# Substitutions in a minibinder against a UspA domain protein

Target, a UspA domain protein: MYKRILIPTDGSDVAEAAIEQAVDLAAKYDAELHALYVVDTDAVAYGLGTEQVDRLKQGKFGEMTELREEAESATRFVHELAEEHGVDVVEHHAGGQPHQVIASHAEDNDIDLIVMGSHGRAGVRRALLGSVTERTLRSTHTPVLVVDYQDVE

Starting binder, 70 residues: MTLKEAVRKFVEHFQGKGPVIVILSDGKSPPIEIEIPPDIVTEEDIDEIVEKIENSENPEEYVRLIEAFQ

The predicted pose of the binder on its target:
């Protein structure tokens, strides 16, 4: 019996399979779907000042047009799919170490289930569990469902 | 519904798109990894998944996740 489901997304195609599962579950249980766009500040902080990094951690992308457009694009797919299924969406933007951000948001918003995708690599038959997914599994007490469809590429 | 029947429906939900790996976590115990082949899932495959859940430290949380896909 799930009431609040978290779907972290970085805008990748791999996340789309996880988004589909999260929307299906939210529709079945009439749950709120929490879409969280996470910016990995370690990956983007090179060349940025301390104040810019702090704004990214708060999800304030203002003058960083590419990040803002990526966040809007990633969450747009969640909104479009959720609307087709009659699912309510709550949108979140945040930055930091992704596994910590995900775990903190799950706790702060009383999330009942986290749904995540995993990165596959072209030419690899088994998905390698990505470091964000592996670290999230160790960082939260919230149940996690990880889905990776290897035929995506 | 028995756990075996619930696991069968769970596996059937993910079939049809090729091989898939599903990882279930109860937030407290080591995660359970379920590899779902793209083609035929045998009764032995179902039995192996059931055994992993029954031998886990907190089978009730995994059952809750599995039953979400009914």
């Amino acid at each position: 019996m799930y009431k609040r489901i978290l779907i972290p997304t970085d805008g990748s195609d791999v996340a789309e399979a996880a988004i589909e599962q999260a929307v299906d579950l939210a529709a079945k249980y009439d749950a709120e779907l929490h879409a969280l766009y996470v910016v990995d500040t370690d990956a983007v902080a090179y060349g940025l000042g301390t104040e810019q990094v702090d704004r990214l951690k708060q999800g304030k992308f203002g003058e960083m047009t590419e990040l803002r457009e990526e966040a809007e694009s990633a969450t747009r797919f969640v909104h479009e799919l959720a609307e087709e299924h009659g699912v309510d969406v709550v949108e979140h933007h945040a930055g930091g170490q992704p596994h910590q951000v995900i775990a903190s948001h799950a706790e702060d918003n009383d999330i009942d289930l986290i749904v995540m995708g995993s990165h596959g690599r072209a030419g690899v038959r088994r998905a390698l569990l990505g470091s964000v997914t592996e670290r999230t599994l160790r960082s939260t007490h919230t149940p996690v469902l990880v889905v990776d469809y290897q035929d995506v590429e | 519904m028995t756990l075996k029947e619930a696991v069968r429906k769970f596996v059937e939900h993910f079939q049809g798109k090729g091989p898939v790996i599903v990882i279930l976590s109860d937030g407290k115990s080591p995660p359970i990894e379920i590899e779902i082949p793209p083609d035929i899932v045998t009764e032995e495959d179902i039995d192996e998944i059931v055994e992993k859940i029954e031998n886990s430290e907190n089978p009730e949380e995994y059952v809750r996740l599995i039953e979400a896909f009914q």

The site centred on the target strand from V144 to Y149. The binder's first strand paired with it, I21, I23 and S25 forming backbone hydrogen bonds to target D148, V146 and V144. Alongside, the binder's first helix met target Q21, while its third helix rested against target Y2, L25, Y29 and L145.

All structures and binding effects were computed, not measured. Each trial modified the template, meaning the best design so far. Residues belong to the binder unless marked as the target's.

## Trial 1: V20K

V20K, in the first strand, was predicted to diminish binding. Valine had rested against target Y149. Lysine lay against target Q150 and V152 and gained a backbone hydrogen bond to target D148, but K17 left target Y149 and P19 lost its backbone bond to target Q150. The rearrangement apparently cost more than it returned.

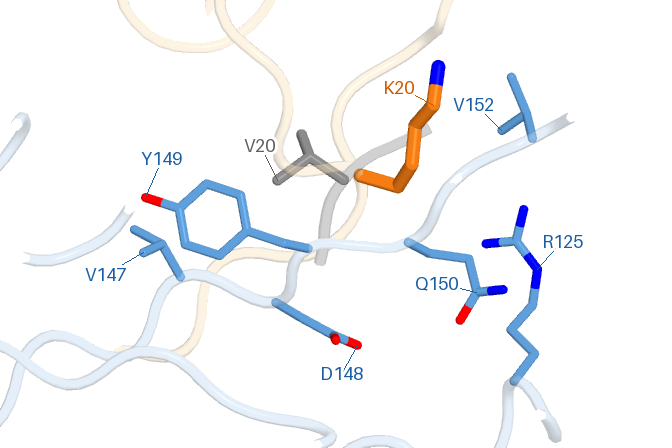
V20K near target D148, Y149, Q150 and V152, with the old side chain gray, the new one orange and target residues blue. Throughout, dashed lines are the polar contacts of just the one model drawn; the text follows the consensus of the predictions, so the two can differ.

## Trial 2: K17Q, V22K, A68D

Predicted affinity was far lower with K17Q, V22K and A68D. The variant could not be placed reliably on the target, leaving its contacts unknown. In the template, K17 touched target Y149, V22 grazed target L145 and V146, and A68 sat against target Y2 and Y29. Introducing charges beside largely nonpolar surfaces was a plausible cause.

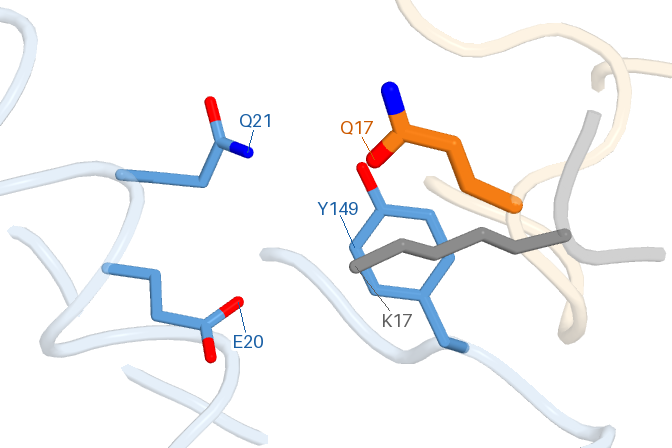
K17Q, overlaid on the earlier pose, near target E20, Q21 and Y149.

## Trial 3: I21V, E33R, N55K

Together, I21V, E33R and N55K were predicted to improve binding, and all three entered the template. The smaller V21 kept the backbone bond to target D148 and added packing against target Q150. In the second strand, R33 gave up glutamate's salt bridge to target R126 and only brushed target A127. Position 55, in the second helix, made no lasting target contact before or after. These contacts did not clearly explain the gain.

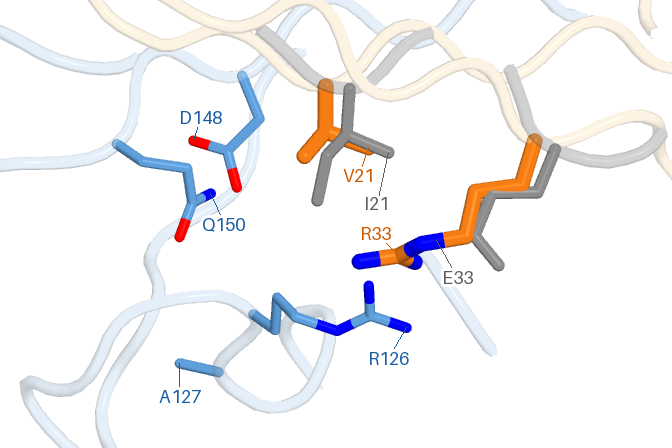
I21V and E33R beside target R126, A127, D148 and Q150.

## Trial 4: F14Y, I23M, F69M

The combination of F14Y, I23M and F69M was far inferior by the score. M23 preserved isoleucine's contacts, but the helices gripped differently. Y14 exchanged packing against target Q21 and V147 for a hydrogen bond to that glutamine, which H13 no longer bonded. M69 retained target L145 but moved from target L25 to target Q21. Loss of the phenylalanines' hydrophobic packing may have been responsible.

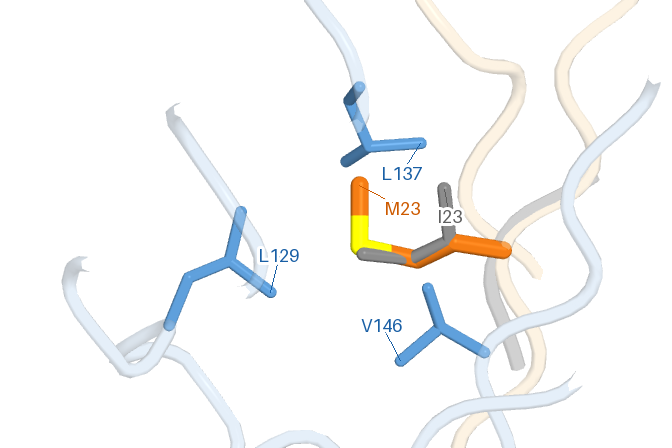
I23M among target L129, L137 and V146.

## Trial 5: S25D

S25D alone was predicted to impair binding severely. This strand residue kept its backbone bond to target V144, but its packing shifted from that valine to target L137, and V21 lost contact with target Q150. A carboxylate is costly to remove from water, so aspartate probably suited this hydrophobic patch less than a small, neutral serine.

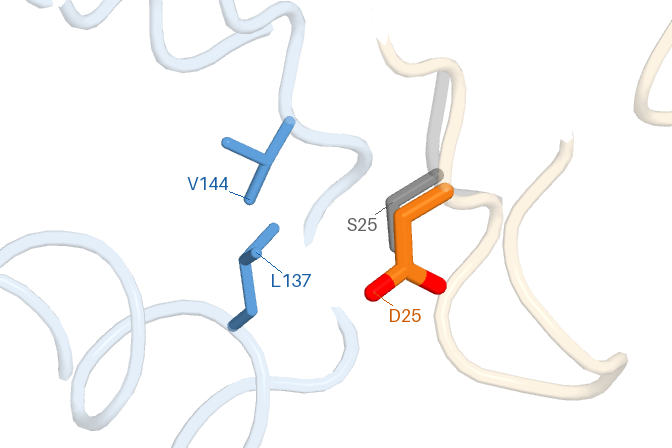
S25D beside target L137 and V144.

## Trial 6: S25I, R64M, L65F

With S25I, R64M and L65F, predicted affinity fell sharply. No dependable model of the complex emerged. Previously, S25 had paired with target V144, while R64 and L65 in the third helix touched target Y2 and L113, respectively. Added bulk at 25 or 65 may have crowded the interface, although the effects could not be separated.

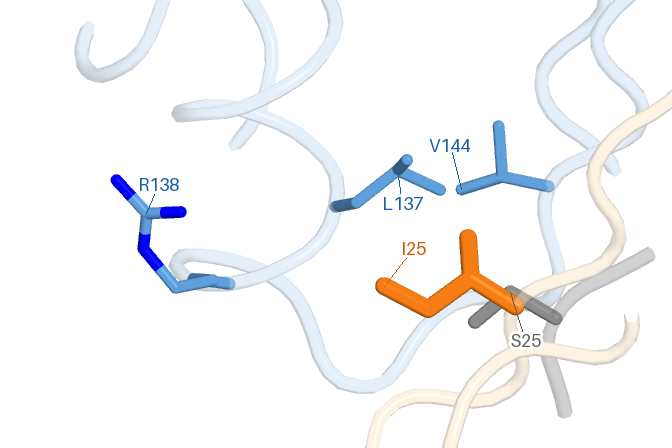
S25I, overlaid on the earlier pose, near target L137, R138 and V144.

## Trial 7: I23A, L24F, S25G

The adjacent substitutions I23A, L24F and S25G were predicted to diminish binding. A23 still touched target V146 but no longer reached target L129, and F24, like leucine, only skimmed the surface. The backbone bonds from 23 and 25 to target V146 and V144 disappeared. Alanine and glycine are poor strand formers, which may explain the frayed pairing.

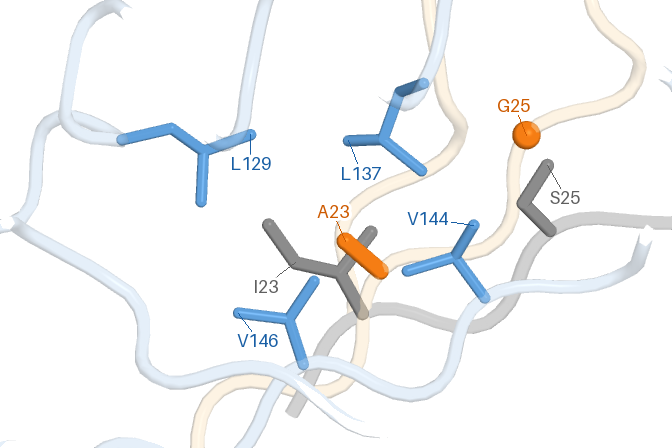
I23A and S25G with target L129, L137, V144 and V146.

## Trial 8: L65M

L65M, in the third helix, was predicted to boost binding and was carried forward. Leucine had leaned on target L113, whereas methionine lay against target P143 and V144, at the start of the paired strand. Its flexible, unbranched side chain probably fitted this nonpolar surface more readily while keeping the position hydrophobic.

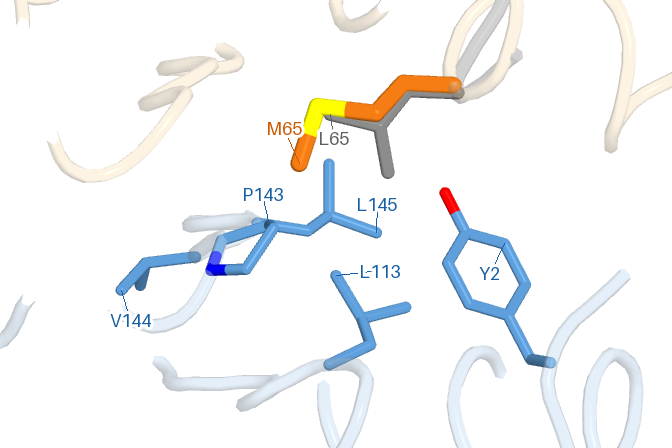
L65M among target L113, P143, V144 and L145.

## Trial 9: P19I

P19I, in the loop before the first strand, was inferior to the template by the score. Isoleucine retained the backbone bond to target Q150 but packed against target R126 instead of that glutamine. Nearby, K17 lost a salt bridge to target E20. In this loop context, the new contact seemingly did not repay the losses.

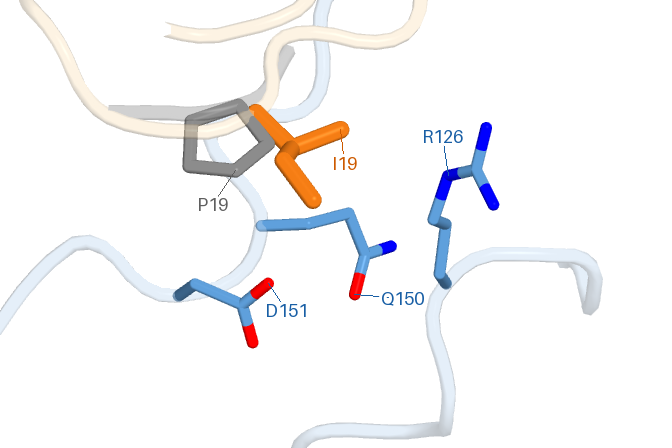
P19I near target R126, Q150 and D151.

## Trial 10: P19I, V20G, V41I

Predicted affinity was higher when P19I came with V20G and V41I, and this variant became the template. I19 now packed against target V147, in place of F14. Positions 17 and 20 released target Y149, but G20 formed a backbone bond to target D148, G18 took over the one to target Q150, and R33 settled against target R126.

Because P19I alone had been unfavorable, its effect evidently depended on its companions. Glycine may have given the loop freedom to rearrange. Loop position 41 stayed off the interface, though an indirect contribution could not be excluded.

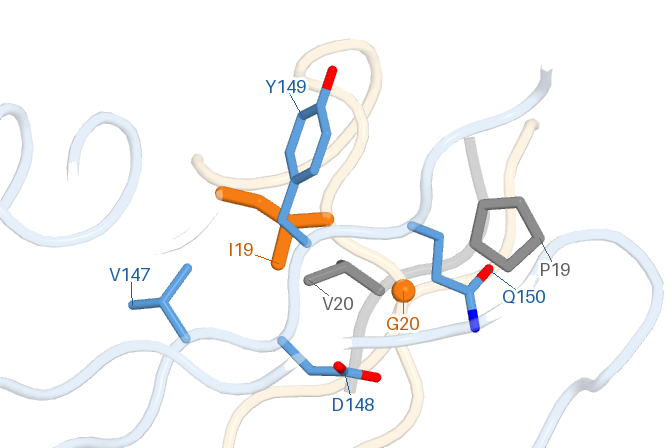
P19I and V20G by target V147, D148, Y149 and Q150, with the old binder overlaid on the new pose.

## Trial 11: L24Q, G27Q, E67V

L24Q, G27Q and E67V were predicted to impair binding greatly. The variant had no trustworthy bound arrangement. L24 and E67 had made only glancing contacts, whereas the backbone of G27 had bonded to target H141. Glutamine might have strained that loop at 27 or disturbed the binder's own packing at 24.

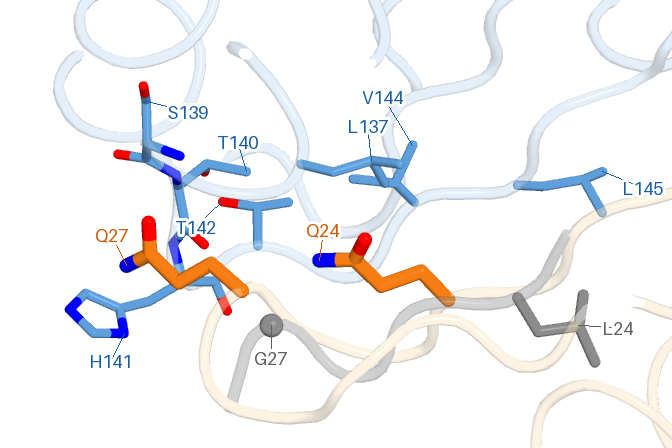
G27Q and L24Q, overlaid on the earlier pose, near target H141, T142, V144 and L145.

## Trial 12: H13T, I23Y, D26V

H13T, I23Y and D26V left predicted affinity essentially unchanged and were not adopted. Y23 maintained the packing against target L129 and V146 and the strand pairing, suggesting room for a ring. V26 gained contact with target P143, and K17 formed a salt bridge to target D24. However, T13 lacked histidine's bond to target Q21, and G18 and G20 lost their backbone bonds. Gains and losses appeared to cancel.

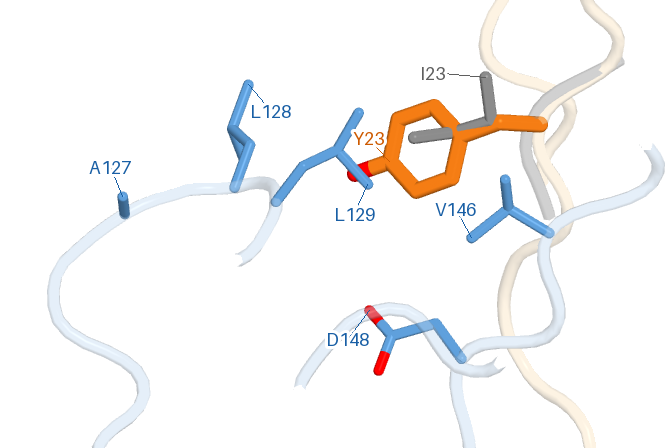
I23Y among target A127, L129, V146 and D148.

## Trial 13: H13S, G18H, V22W

By the score, the variant carrying H13S, G18H and V22W was far inferior. Its placement was too uncertain to interpret. In the template, H13 bonded to target Q21, G18 paired with target Q150, and V22 lay at the fringe of target L145 and V146. Histidine may have restricted the loop, or tryptophan may have obstructed the adjoining strands.

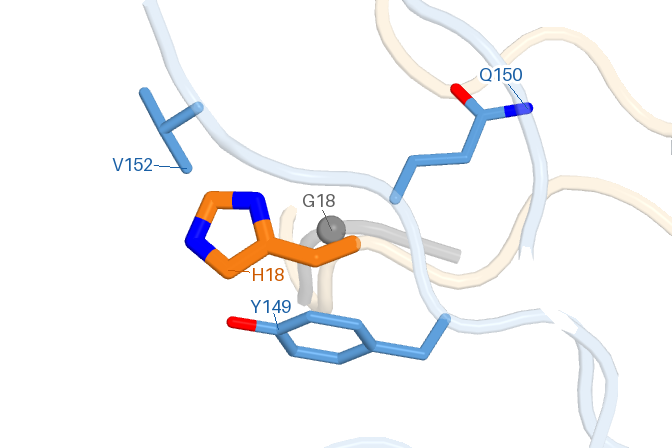
G18H beside target Y149, Q150 and V152.

## Trial 14: P31F, M65H, A68T

A large drop in predicted affinity followed P31F, M65H and A68T. No reliable complex was obtained. P31 had been marginal to the interface, but M65 had covered target P143, V144 and L145, and A68 had nestled against target Y2 and Y29. Polar histidine and branched threonine, a weaker helix former than alanine, plausibly disrupted this face of the third helix.

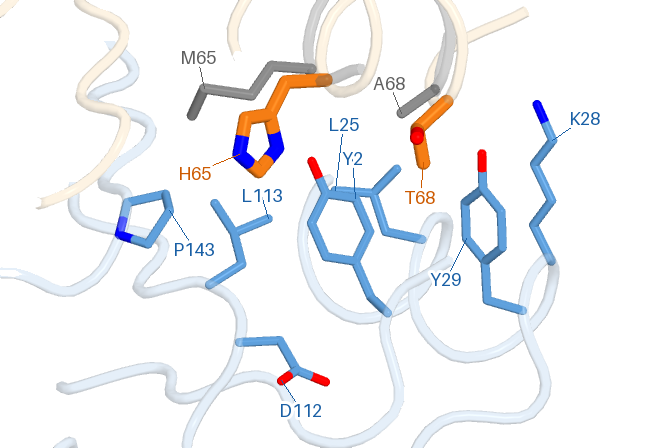
A68T and M65H, overlaid on the earlier pose, near target Y2, Y29, L113 and P143.

## Trial 15: V21T, R64K, M65I

The set V21T, R64K and M65I was comparable by the score, so the template was retained. T21 preserved the backbone bond to target D148 but lost valine's packing against target A127. K64 kept contact with target M1 and added target Y2. I65 turned from target P143, V144 and L145 toward target L113, where leucine had rested. These conservative changes seemed tolerable as a group.

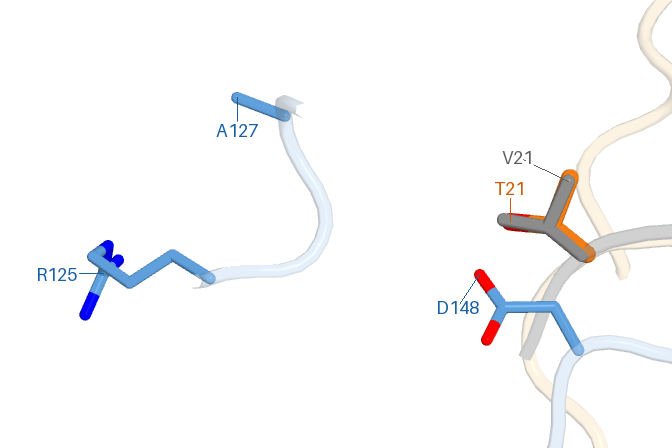
V21T near target R125, A127 and D148.

## Trial 16: S25P

S25P was predicted to diminish binding drastically. The backbone bond to target V144 vanished, and proline only grazed target H141 and P143. The binder shifted, V21 came unpaired from target D148, and H13 switched from target Q21 to target K28. Proline lacks an amide hydrogen and constrains the backbone, which probably made it incompatible with strand pairing here.

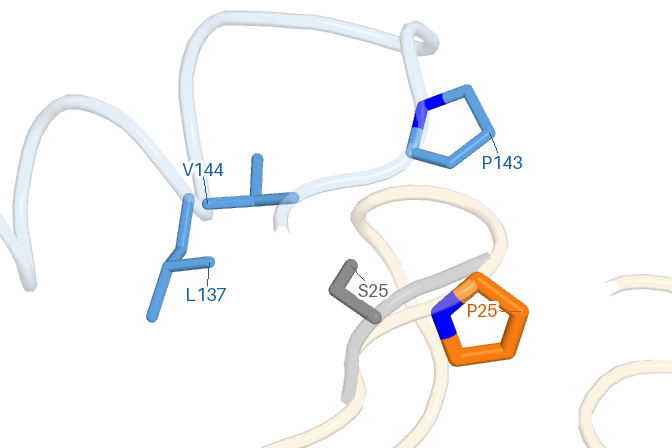
S25P beside target L137, P143 and V144.

## Trial 17: F10Y, K17M, I19L

Predicted affinity was much lower after F10Y, K17M and I19L. Y10, in the first helix, just reached target L145, while L19 kept target V147 and added contacts with target Y149 and Q150. M17 pressed against target Q21, which lysine had only brushed. Meanwhile, H13 lost its bond to that glutamine and R33 its packing against target R126. With contacts both gained and lost, the size of the decline remained unexplained.

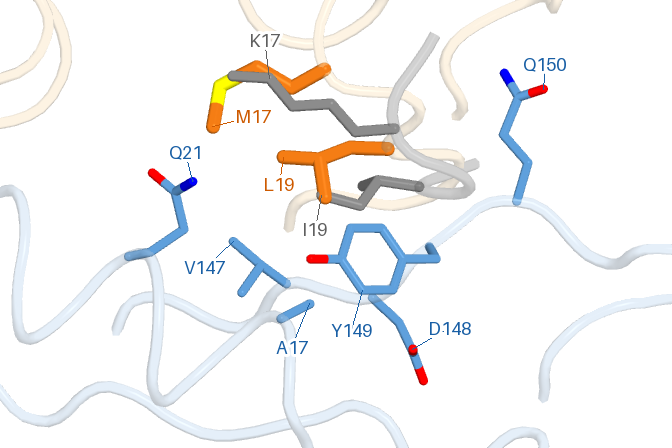
I19L and K17M near target Q21, V147, Y149 and Q150.

## Trial 18: R33E, M65E, A68K

R33E, M65E and A68K were predicted to impair binding substantially. E33 restored the original salt bridge to target R126. E65 bonded to target Y2 and still touched target P143, but lost methionine's packing against target V144 and L145. K68 stayed against target Y2 while trading packing against target Y29 for a backbone hydrogen bond. The new polar interactions probably could not offset placing charges on a hydrophobic helix face.

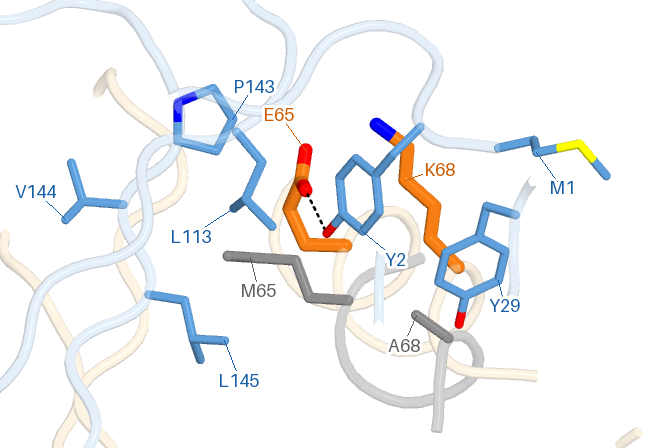
A68K and M65E among target Y2, Y29, P143, V144 and L145.

## The final design

The template from trial 10 was the best overall, with far higher predicted affinity than the start and a confidently modelled interface. It carried P19I, V20G, I21V, E33R, V41I, N55K and L65M.

Final binder: MTLKEAVRKFVEHFQGKGIGVVILSDGKSPPIRIEIPPDIITEEDIDEIVEKIEKSENPEEYVRMIEAFQ

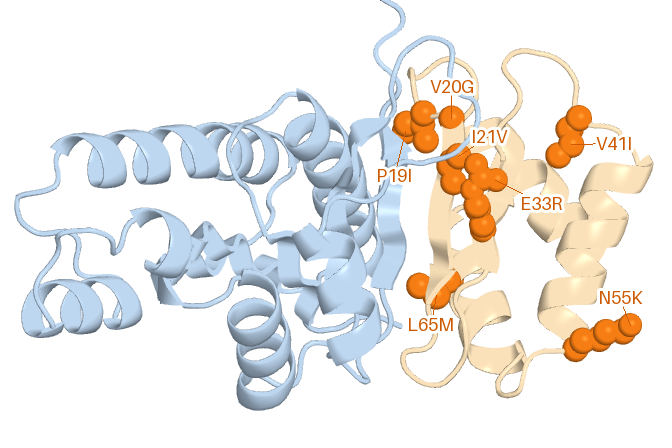
The whole final complex, with the target pale blue, the binder pale orange and side chains that differ from the start as orange spheres.

## What this target wants from a binder

The predictions favored continuous backbone pairing: G18 with target Q150, G20 and V21 with target D148, I23 with target V146, and S25 with target V144, followed by G27 bonding to target H141. Position 23 suited a side chain large enough to reach target L129, and position 25 a small, neutral serine. Isoleucine at 19 was favored only alongside G20 and I41, and a salt bridge from 33 appeared dispensable.

They also favored hydrophobic helix faces, with methionine at 65 against target P143, V144 and L145 the only gain traced to a single substitution. The best design retained a small A68 against target Y2 and Y29, an aromatic F14 against target Q21, and an aromatic F69 against target L25 and L145, although these were varied only in combinations.

The predictions argued most directly against aspartate or proline at 25 and lysine at 20. Less certainly, because other substitutions accompanied them, they disfavored bulky or charged residues at 22, replacement of G18 or G27, and polar or charged side chains at 65 and 68.